Mutations in a nanobody modelled against an exported pseudoazurin

The target was an exported pseudoazurin from an unclassified Halobacteriovorax, possibly a single domain of that protein.

Target sequence: MFFEPSYLQINKGDTVTFKPMESFAHQPQSIFSPDGERKWQAEKGKSITVKFEKEGIHIYNCKFHFVMGMAGIIQVGKATNFEQAKNFIKTYQTKVAMRKERLIKNLNQVKN

Starting nanobody, numbered sequentially along the chain: EVQLVESGGGLVQAGGSLRLSCVASGIDFRRATLAWYRQPPGNERDWVATIGRFIIAHADSVKGRFTVSRDNAKNTLYLQMNSLEPEDTATYYCWDEKNKIWGQGTLVTVSS

Computed backbone of the complex, before any changes:
Amino acid sequence: MFFEPSYLQINKGDTVTFKPMESFAHQPQSIFSPDGERKWQAEKGKSITVKFEKEGIHIYNCKFHFVMGMAGIIQVGKATNFEQAKNFIKTYQTKVAMRKERLIKNLNQVKN
Amino acid sequence: EVQLVESGGGLVQAGGSLRLSCVASGIDFRRATLAWYRQPPGNERDWVATIGRFIIAHADSVKGRFTVSRDNAKNTLYLQMNSLEPEDTATYYCWDEKNKIWGQGTLVTVSS
């Protein structure tokens, strides 16, 4: 189970809609963001549209499927918090059972 | 043998609407991440919108006016453009993220 795309670069102010899958079990949520960004979480089985206001690396997962590696990265503008994101991923990977390398591979796609 | 073919461009007055189409062949369309970009005369190619299996994203400049969508049965990506402004004048391109392939483009001209 993966978000597709699992890495996306956008600009400050752009919006992303996280669509429901055909299963109501998916629940996208923010798990890491630049300082000052509001946390967000979709209602189970529903879409959520998020406007990204803060520059940097934002990371999200599925509340129910994260142990299977269901997580993704939104880069908003410059990667101002890259080292913090890298440190977060190192700890987060210890809690993932499958596809542990996916987030770090996505982080390697980040553009300066 | 991947091909993307855009159509639907043309001349339209400000405030009008157009729907662009991009017919794809040679790809696994249901799993594709596809995007619209536009290149205004004399400018760089700008991202407009992206649609993947689980994510839809729009640039702030088109949010609420443009909607990306797709029809998996027809292997066709759409861009519905409403409330067109002269600043939307550009050649619009379809992009397939996996194969790094552009379409040929379709010209949209919005007159005052």

All structures and binding effects described here were computed, and none was measured.

The first variant carried F54S in the binder's CDR2. F54 lay against target F2, F3, E4 and M21, and its backbone hydrogen-bonded to the backbones of E4 and K19. Where this mutation was made, predicted affinity climbed. Serine gave up the F2 contact but kept the backbone pairing, still touched F3 and M21, and added a hydrogen bond to the E4 backbone. A small hydroxyl side chain probably suited this spot beside the target's main chain better than a ring did. The F54S design became the current lead.

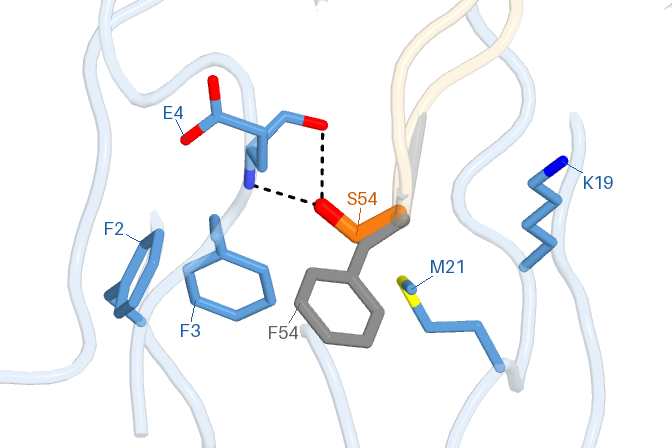
F54S near target F2, F3, E4, K19 and M21, with the old side chain in gray, the new one in orange and target residues in blue. Only one of the repeated predictions is pictured each time, with dashes for its possible hydrogen bonds; the discussion ignores those that don't recur across predictions.

T33I/G52T/R53K spanned CDR1 and CDR2. Binder T33 hydrogen-bonded to target E4 and rested on P5, G52 grazed E4, P5 and K19, and R53 paired with the E4 backbone while touching M21. Compared with the current lead, the variant showed a large loss of predicted affinity. It had no reliable bound pose. Losing the T33 hydroxyl or crowding the space at G52 could have been responsible, but the mutations were not separated.

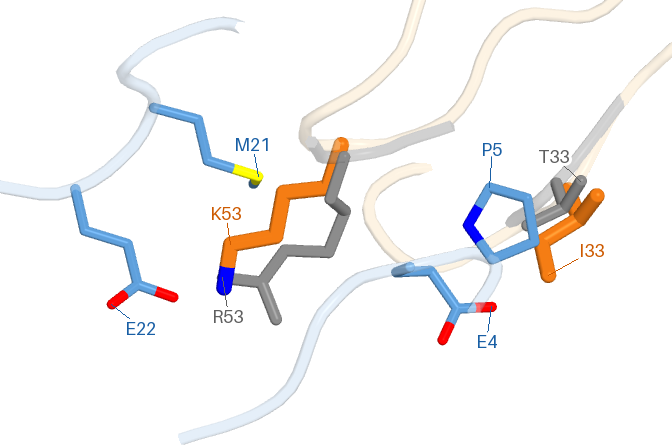
T33I and R53K overlaid on the lead's pose, with target E4, P5, M21 and E22.

The binder was next changed by R31K/G52D/S54D. R31 in CDR1 only brushed target E4, G52 sat close to E4, P5 and K19, and S54 hydrogen-bonded to the E4 backbone. What followed for modelled binding was severe impairment. No pose could be assigned with confidence, though placing aspartates near the acidic E4 plausibly brought both repulsion and crowding.

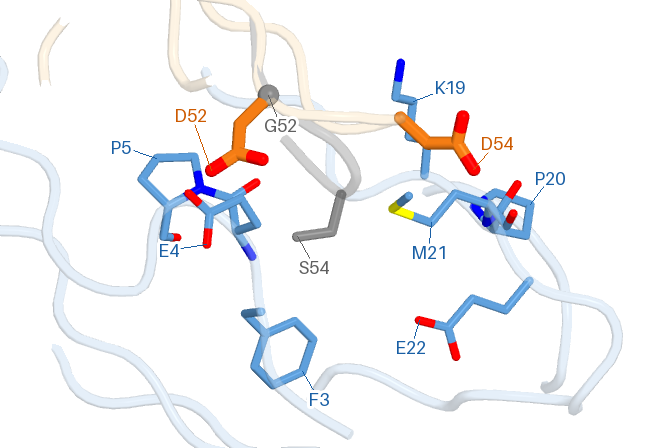
S54D and G52D overlaid on the lead's pose, with target E4, P5, K19, M21 and E22.

H58Y/E97R altered a CDR2 residue that paired with target T15 through its backbone and a CDR3 residue with no lasting target contact. When it was introduced into the current lead, predicted binding improved. Y58 kept the same backbone bond, while R97 reached target P5 and hydrogen-bonded to the backbone of Y7. The new contacts suggested that the long, hydrogen-donating arginine was responsible, although it was not tried alone. Both mutations joined F54S in the lead.

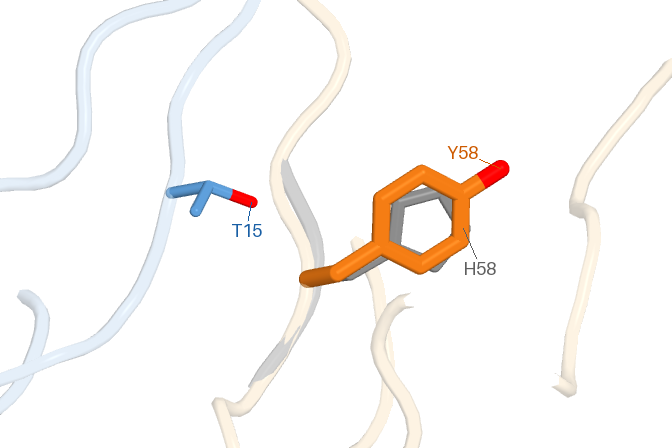
H58Y beside target T15.

R53W replaced a binder arginine that, in this lead, formed a salt bridge with target E22, leaned on E4 and paired with its backbone. The prediction was essentially no change in binding. Tryptophan kept the E4 contacts and traded the salt bridge for contact with M21. Either the exchange was even or neither interaction mattered much, and the lead kept R53.

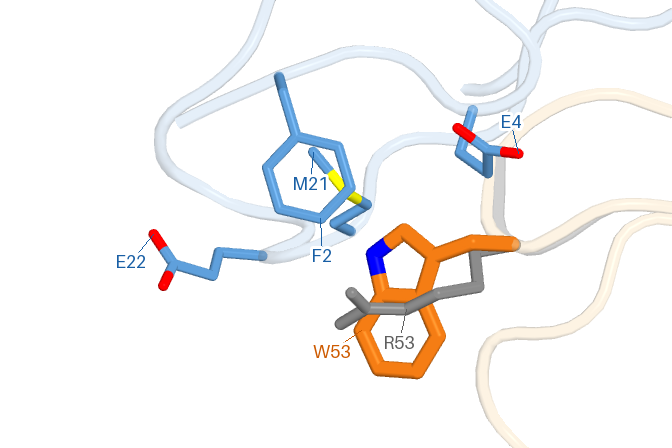
R53W near target F2, E4, M21 and E22.

Y58T returned to the binder position whose backbone paired with target T15. With threonine there, predicted affinity was about preserved. The backbone bond survived, and binder K63 gained a hydrogen bond to T15, while contacts with target I10, V16 and M21 dropped away elsewhere. The ring at 58 seemed dispensable, but there was no gain to carry forward.

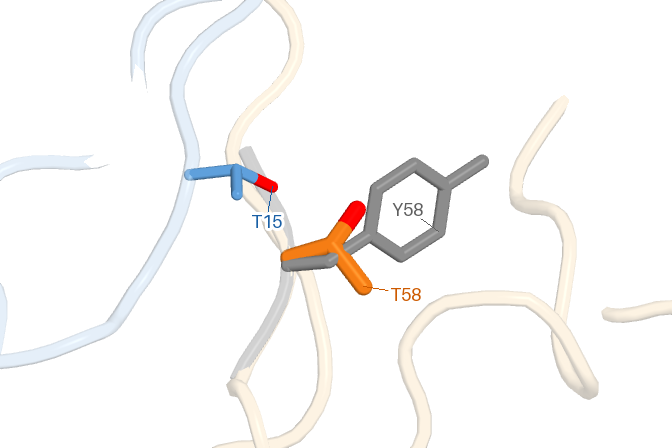
Y58T beside target T15.

R53V put a short, branched side chain in place of the arginine that touched target E4 and bridged to E22. Relative to the current lead, it showed no clear change in predicted affinity. Valine held the E4 contacts with nothing to replace the salt bridge. This suggested that the bridge was worth little and that position 53 served mainly through its backbone.

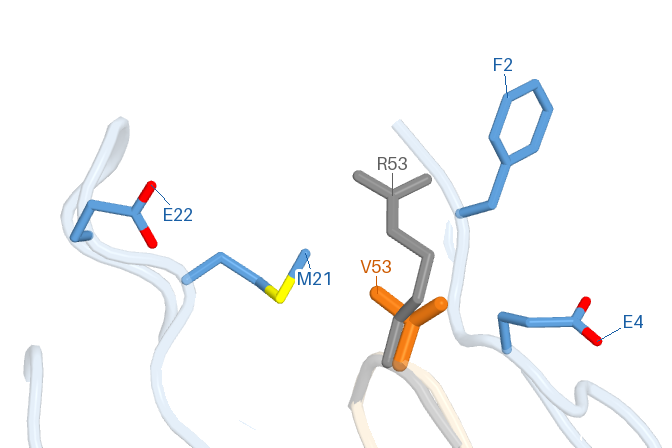
R53V near target F2, E4, M21 and E22.

R53V/S54F combined that valine with the original phenylalanine, removing the arginine paired with target E22 and the serine hydroxyl beside the E4 backbone. The modelled result was impaired binding. F54 touched target F3, M21 and H26 and kept its backbone pairing, but lost the serine's extra hydrogen bond. Since R53V alone had been neutral, S54F was the likely cause, in agreement with the first variant.

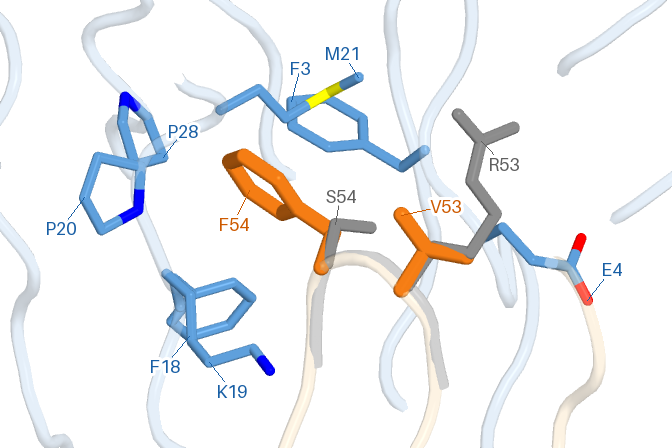
S54F and R53V with target F3, E4, K19 and M21.

R31H/T33D/R53K changed three binder residues around target E4. R31 grazed it, T33 hydrogen-bonded to it and touched P5, and R53 paired with its backbone and bridged to E22. When these mutations entered the lead, predicted binding declined. D33 still touched P5 but lost the bond to E4, and K53 made no salt bridge. Binder R97 exchanged its bond to target Y7 for one to Q109, and binder K98 formed a salt bridge with E4. Given the tolerance at 53, the likeliest culprit was T33D, which replaced a hydrogen-bond donor with a negative charge next to a glutamate.

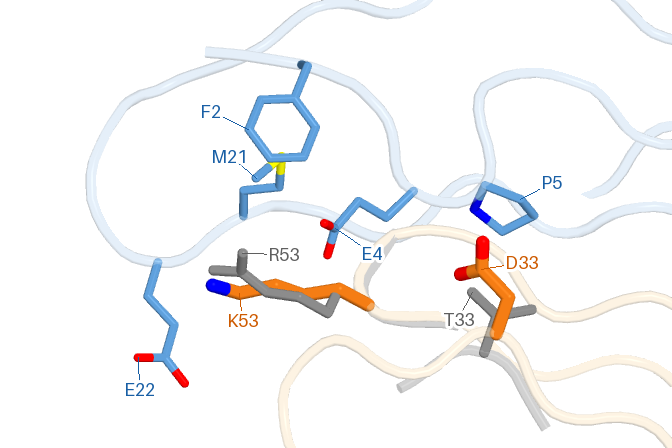
R53K and T33D with target F2, E4, P5, M21 and E22.

I51V/A57P/Y58L lay within CDR2, where I51 had no persistent target contact, A57 sat on target V16 and Y58 paired with T15. The prediction was a much worse binder. P57 touched L8 as well as V16, and L58 kept the T15 bond. Further along, binder I55 picked up target F3, E4 and Y60, but S54 lost its hydrogen bonds to E4 and W47 left I10. Proline may have distorted the paired strand, although its effect was not isolated.

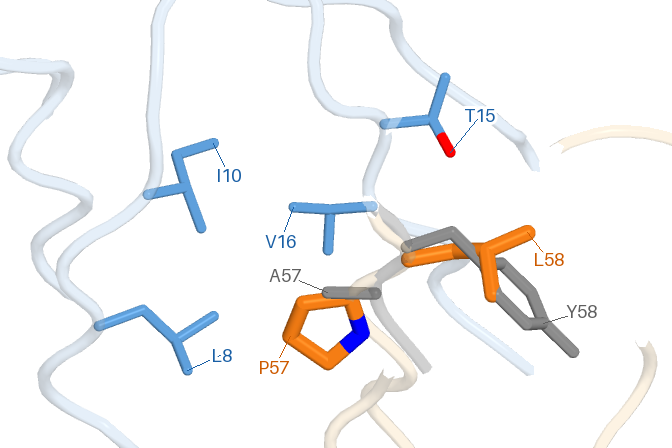
A57P and Y58L with target L8, I10, T15 and V16.

R31L/A57F replaced the binder arginine that skimmed target E4 and the alanine resting on V16. Where both were changed, predicted affinity fell sharply. The model found no dependable pose. Because R31 had so little contact to lose, the more plausible explanation was that a phenyl ring did not fit at 57 between the binder strand and the target.

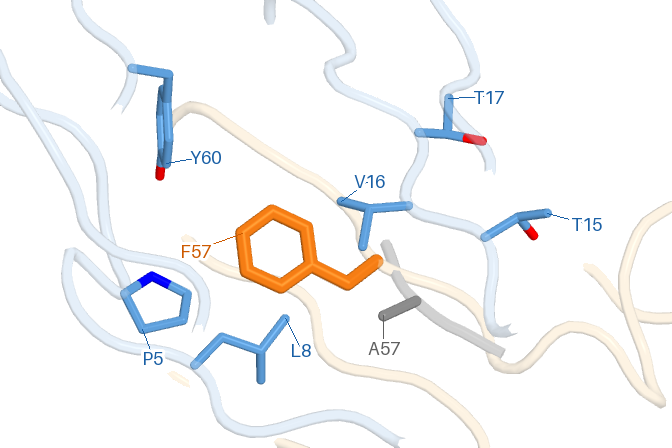
A57F with target P5, L8, T15, V16, T17 and Y60.

I51Y/S54N/A57Y enlarged three CDR2 side chains. I51 made no regular target contact, S54 bonded to target E4 and K19, and A57 touched V16. Against the current lead, the variant showed a steep loss of predicted affinity. Its pose was again uncertain. A second failure with a ring at 57 fitted the idea of limited room there, but the other mutations could also have disturbed the loop.

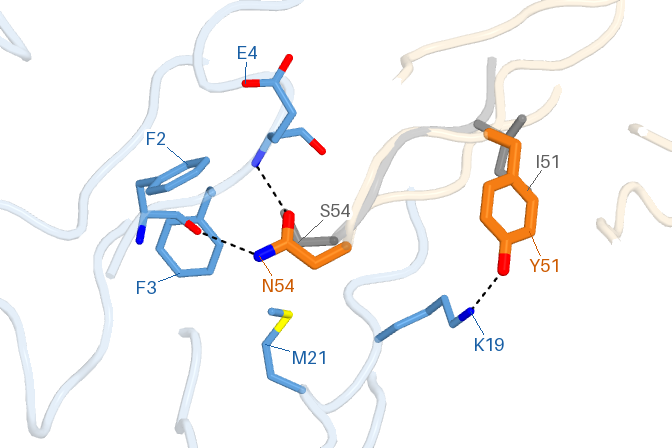
S54N and I51Y with target F2, F3, E4, K19 and M21.

The binder was then changed by R53D/I55L/Y58L. R53 contacted target E4 and E22, I55 sat against the hydrophobic P5, V16 and F18, and Y58 paired with T15. What followed for predicted binding was enhancement. D53 and L58 made only their backbone bonds, and L55 touched the same residues as isoleucine had. Binder R30 took over the salt bridge with E22, and the G52 backbone hydrogen-bonded to target K19. On the other hand, binder R70 came near the like-charged K19, A57 left V16, and D60 lost a salt bridge with target K51. Leucine may have fitted the hydrophobic patch better, or the loop may have settled differently, but no single mutation could be credited. All three were carried forward.

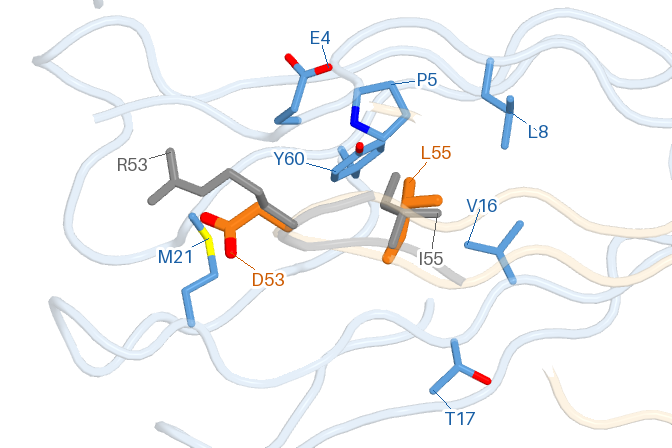
I55L and R53D with target E4, P5, L8, V16, M21 and Y60.

L55F put a ring in place of the binder leucine that lay on target P5, V16 and F18. When it was introduced into the new lead, modelled binding declined steeply. Phenylalanine kept those contacts and added L8, and binder R97 touched P5, while R30 lost its salt bridge with E22. The added contacts did not explain the loss. A larger, stiffer side chain may have strained the fit of the neighbouring backbone.

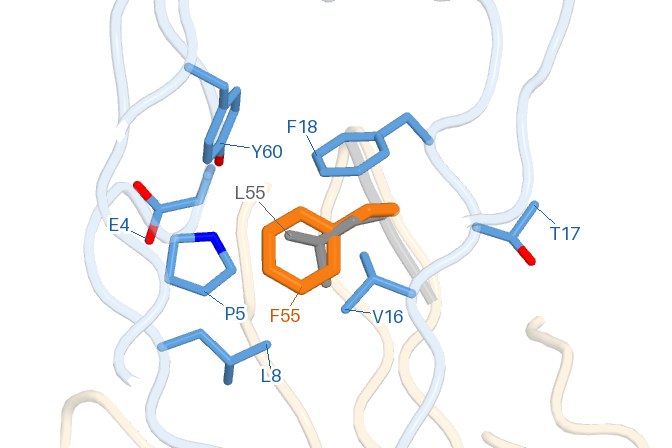
L55F with target P5, L8, V16, F18 and Y60.

R31Y/L55Y/L58F placed aromatics at binder positions that had grazed target E4, covered P5, V16 and F18, and paired with T15, respectively. The outcome was a worse predicted binder. Y55 added contact with L8 and a hydrogen bond to the P5 backbone, while Y31 and F58 behaved like their predecessors. Binder D53 and S54 also gained contact with E4, and A57 with V16. A ring at 55 again looked unfavorable, and the tyrosine's hydrogen bond or the accompanying mutations may have kept the loss smaller than with L55F.

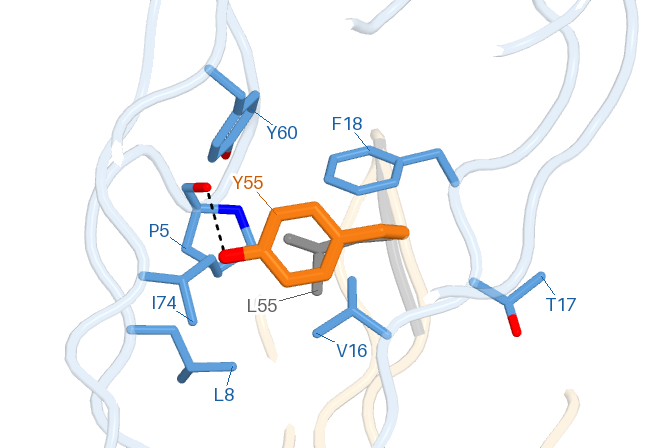
L55Y with target P5, L8, V16, F18, Y60 and I74.

G52A/S54L enlarged the binder glycine whose backbone bonded to target K19 and the serine that bonded to E4 and K19 and touched F3 and M21. With these mutations, predicted affinity dropped a long way. A52 lost the K19 bond, and L54 kept only its K19 pairing and M21 contact. Binder T33 and D53 also lost their hydrogen bonds to E4, and T50 left L8. Added bulk at either position probably pushed this end of CDR2 away from E4.

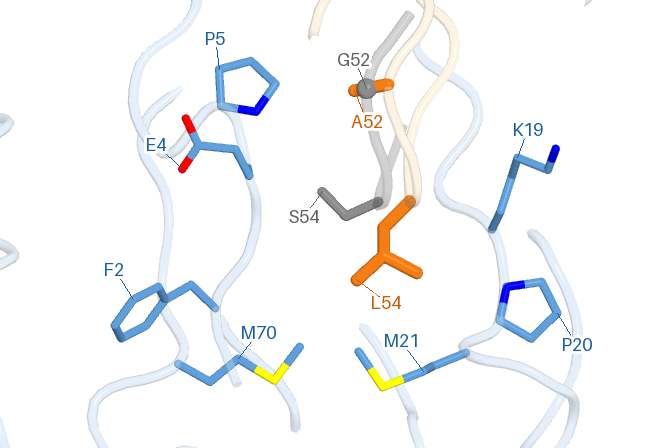
S54L and G52A with target F2, E4, P5, K19 and M21.

I56P replaced a binder residue that lay against target K19 and paired with T17 backbone to backbone. In comparison to the current lead, it showed a large loss of predicted affinity. No convincing pose remained. Proline lacks an amide hydrogen and restricts the chain, so it most likely broke the pairing with the target's strand.

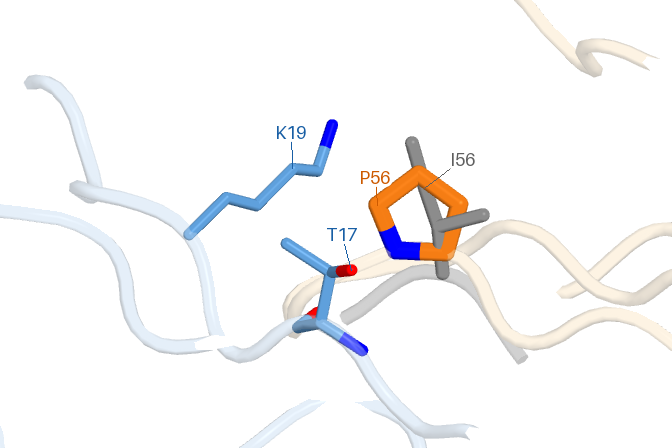
I56P overlaid on the lead's pose, with target T17 and K19.

The best design overall was the lead formed by R53D/I55L/Y58L, which differed from the start by R53D/F54S/I55L/H58L/E97R. It was predicted to bind far better than the starting nanobody, and its interface was modelled with confidence.

Final sequence: EVQLVESGGGLVQAGGSLRLSCVASGIDFRRATLAWYRQPPGNERDWVATIGDSLIALADSVKGRFTVSRDNAKNTLYLQMNSLEPEDTATYYCWDRKNKIWGQGTLVTVSS

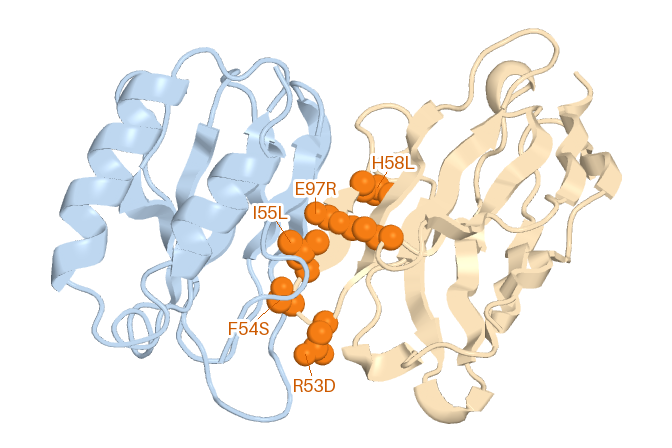
The whole final complex, with the target in pale blue, the binder in pale orange and side chains that differ from the start as orange spheres.

The predictions favored a binder whose CDR2 ran along the target like an extra strand, with the backbones of positions 53, 54, 56 and 58 bonded to target E4, K19, T17 and T15. Side chains had to leave that pairing intact. The models preferred a small hydroxyl at binder 54 and an aliphatic residue at 55 against target P5, V16 and F18, with leucine in the best design. Binder 53 and 58 accepted varied side chains. Around this core, the favored design used T33 to hydrogen-bond to target E4, R97 to reach the Y7 backbone and R30 to pair with E22. Binder W47, T50, D60 and K63, which were never varied, covered target L8, I10 and G13 to T15.

The predictions argued most directly against proline at binder 56 and phenylalanine at 54 or 55. They also favored keeping G52, T33 and A57, since every variant that replaced one of them fared worse, though always alongside other mutations. Extra hydrophobic contact was not enough to raise predicted affinity, and a close, undisturbed backbone fit appeared to matter more.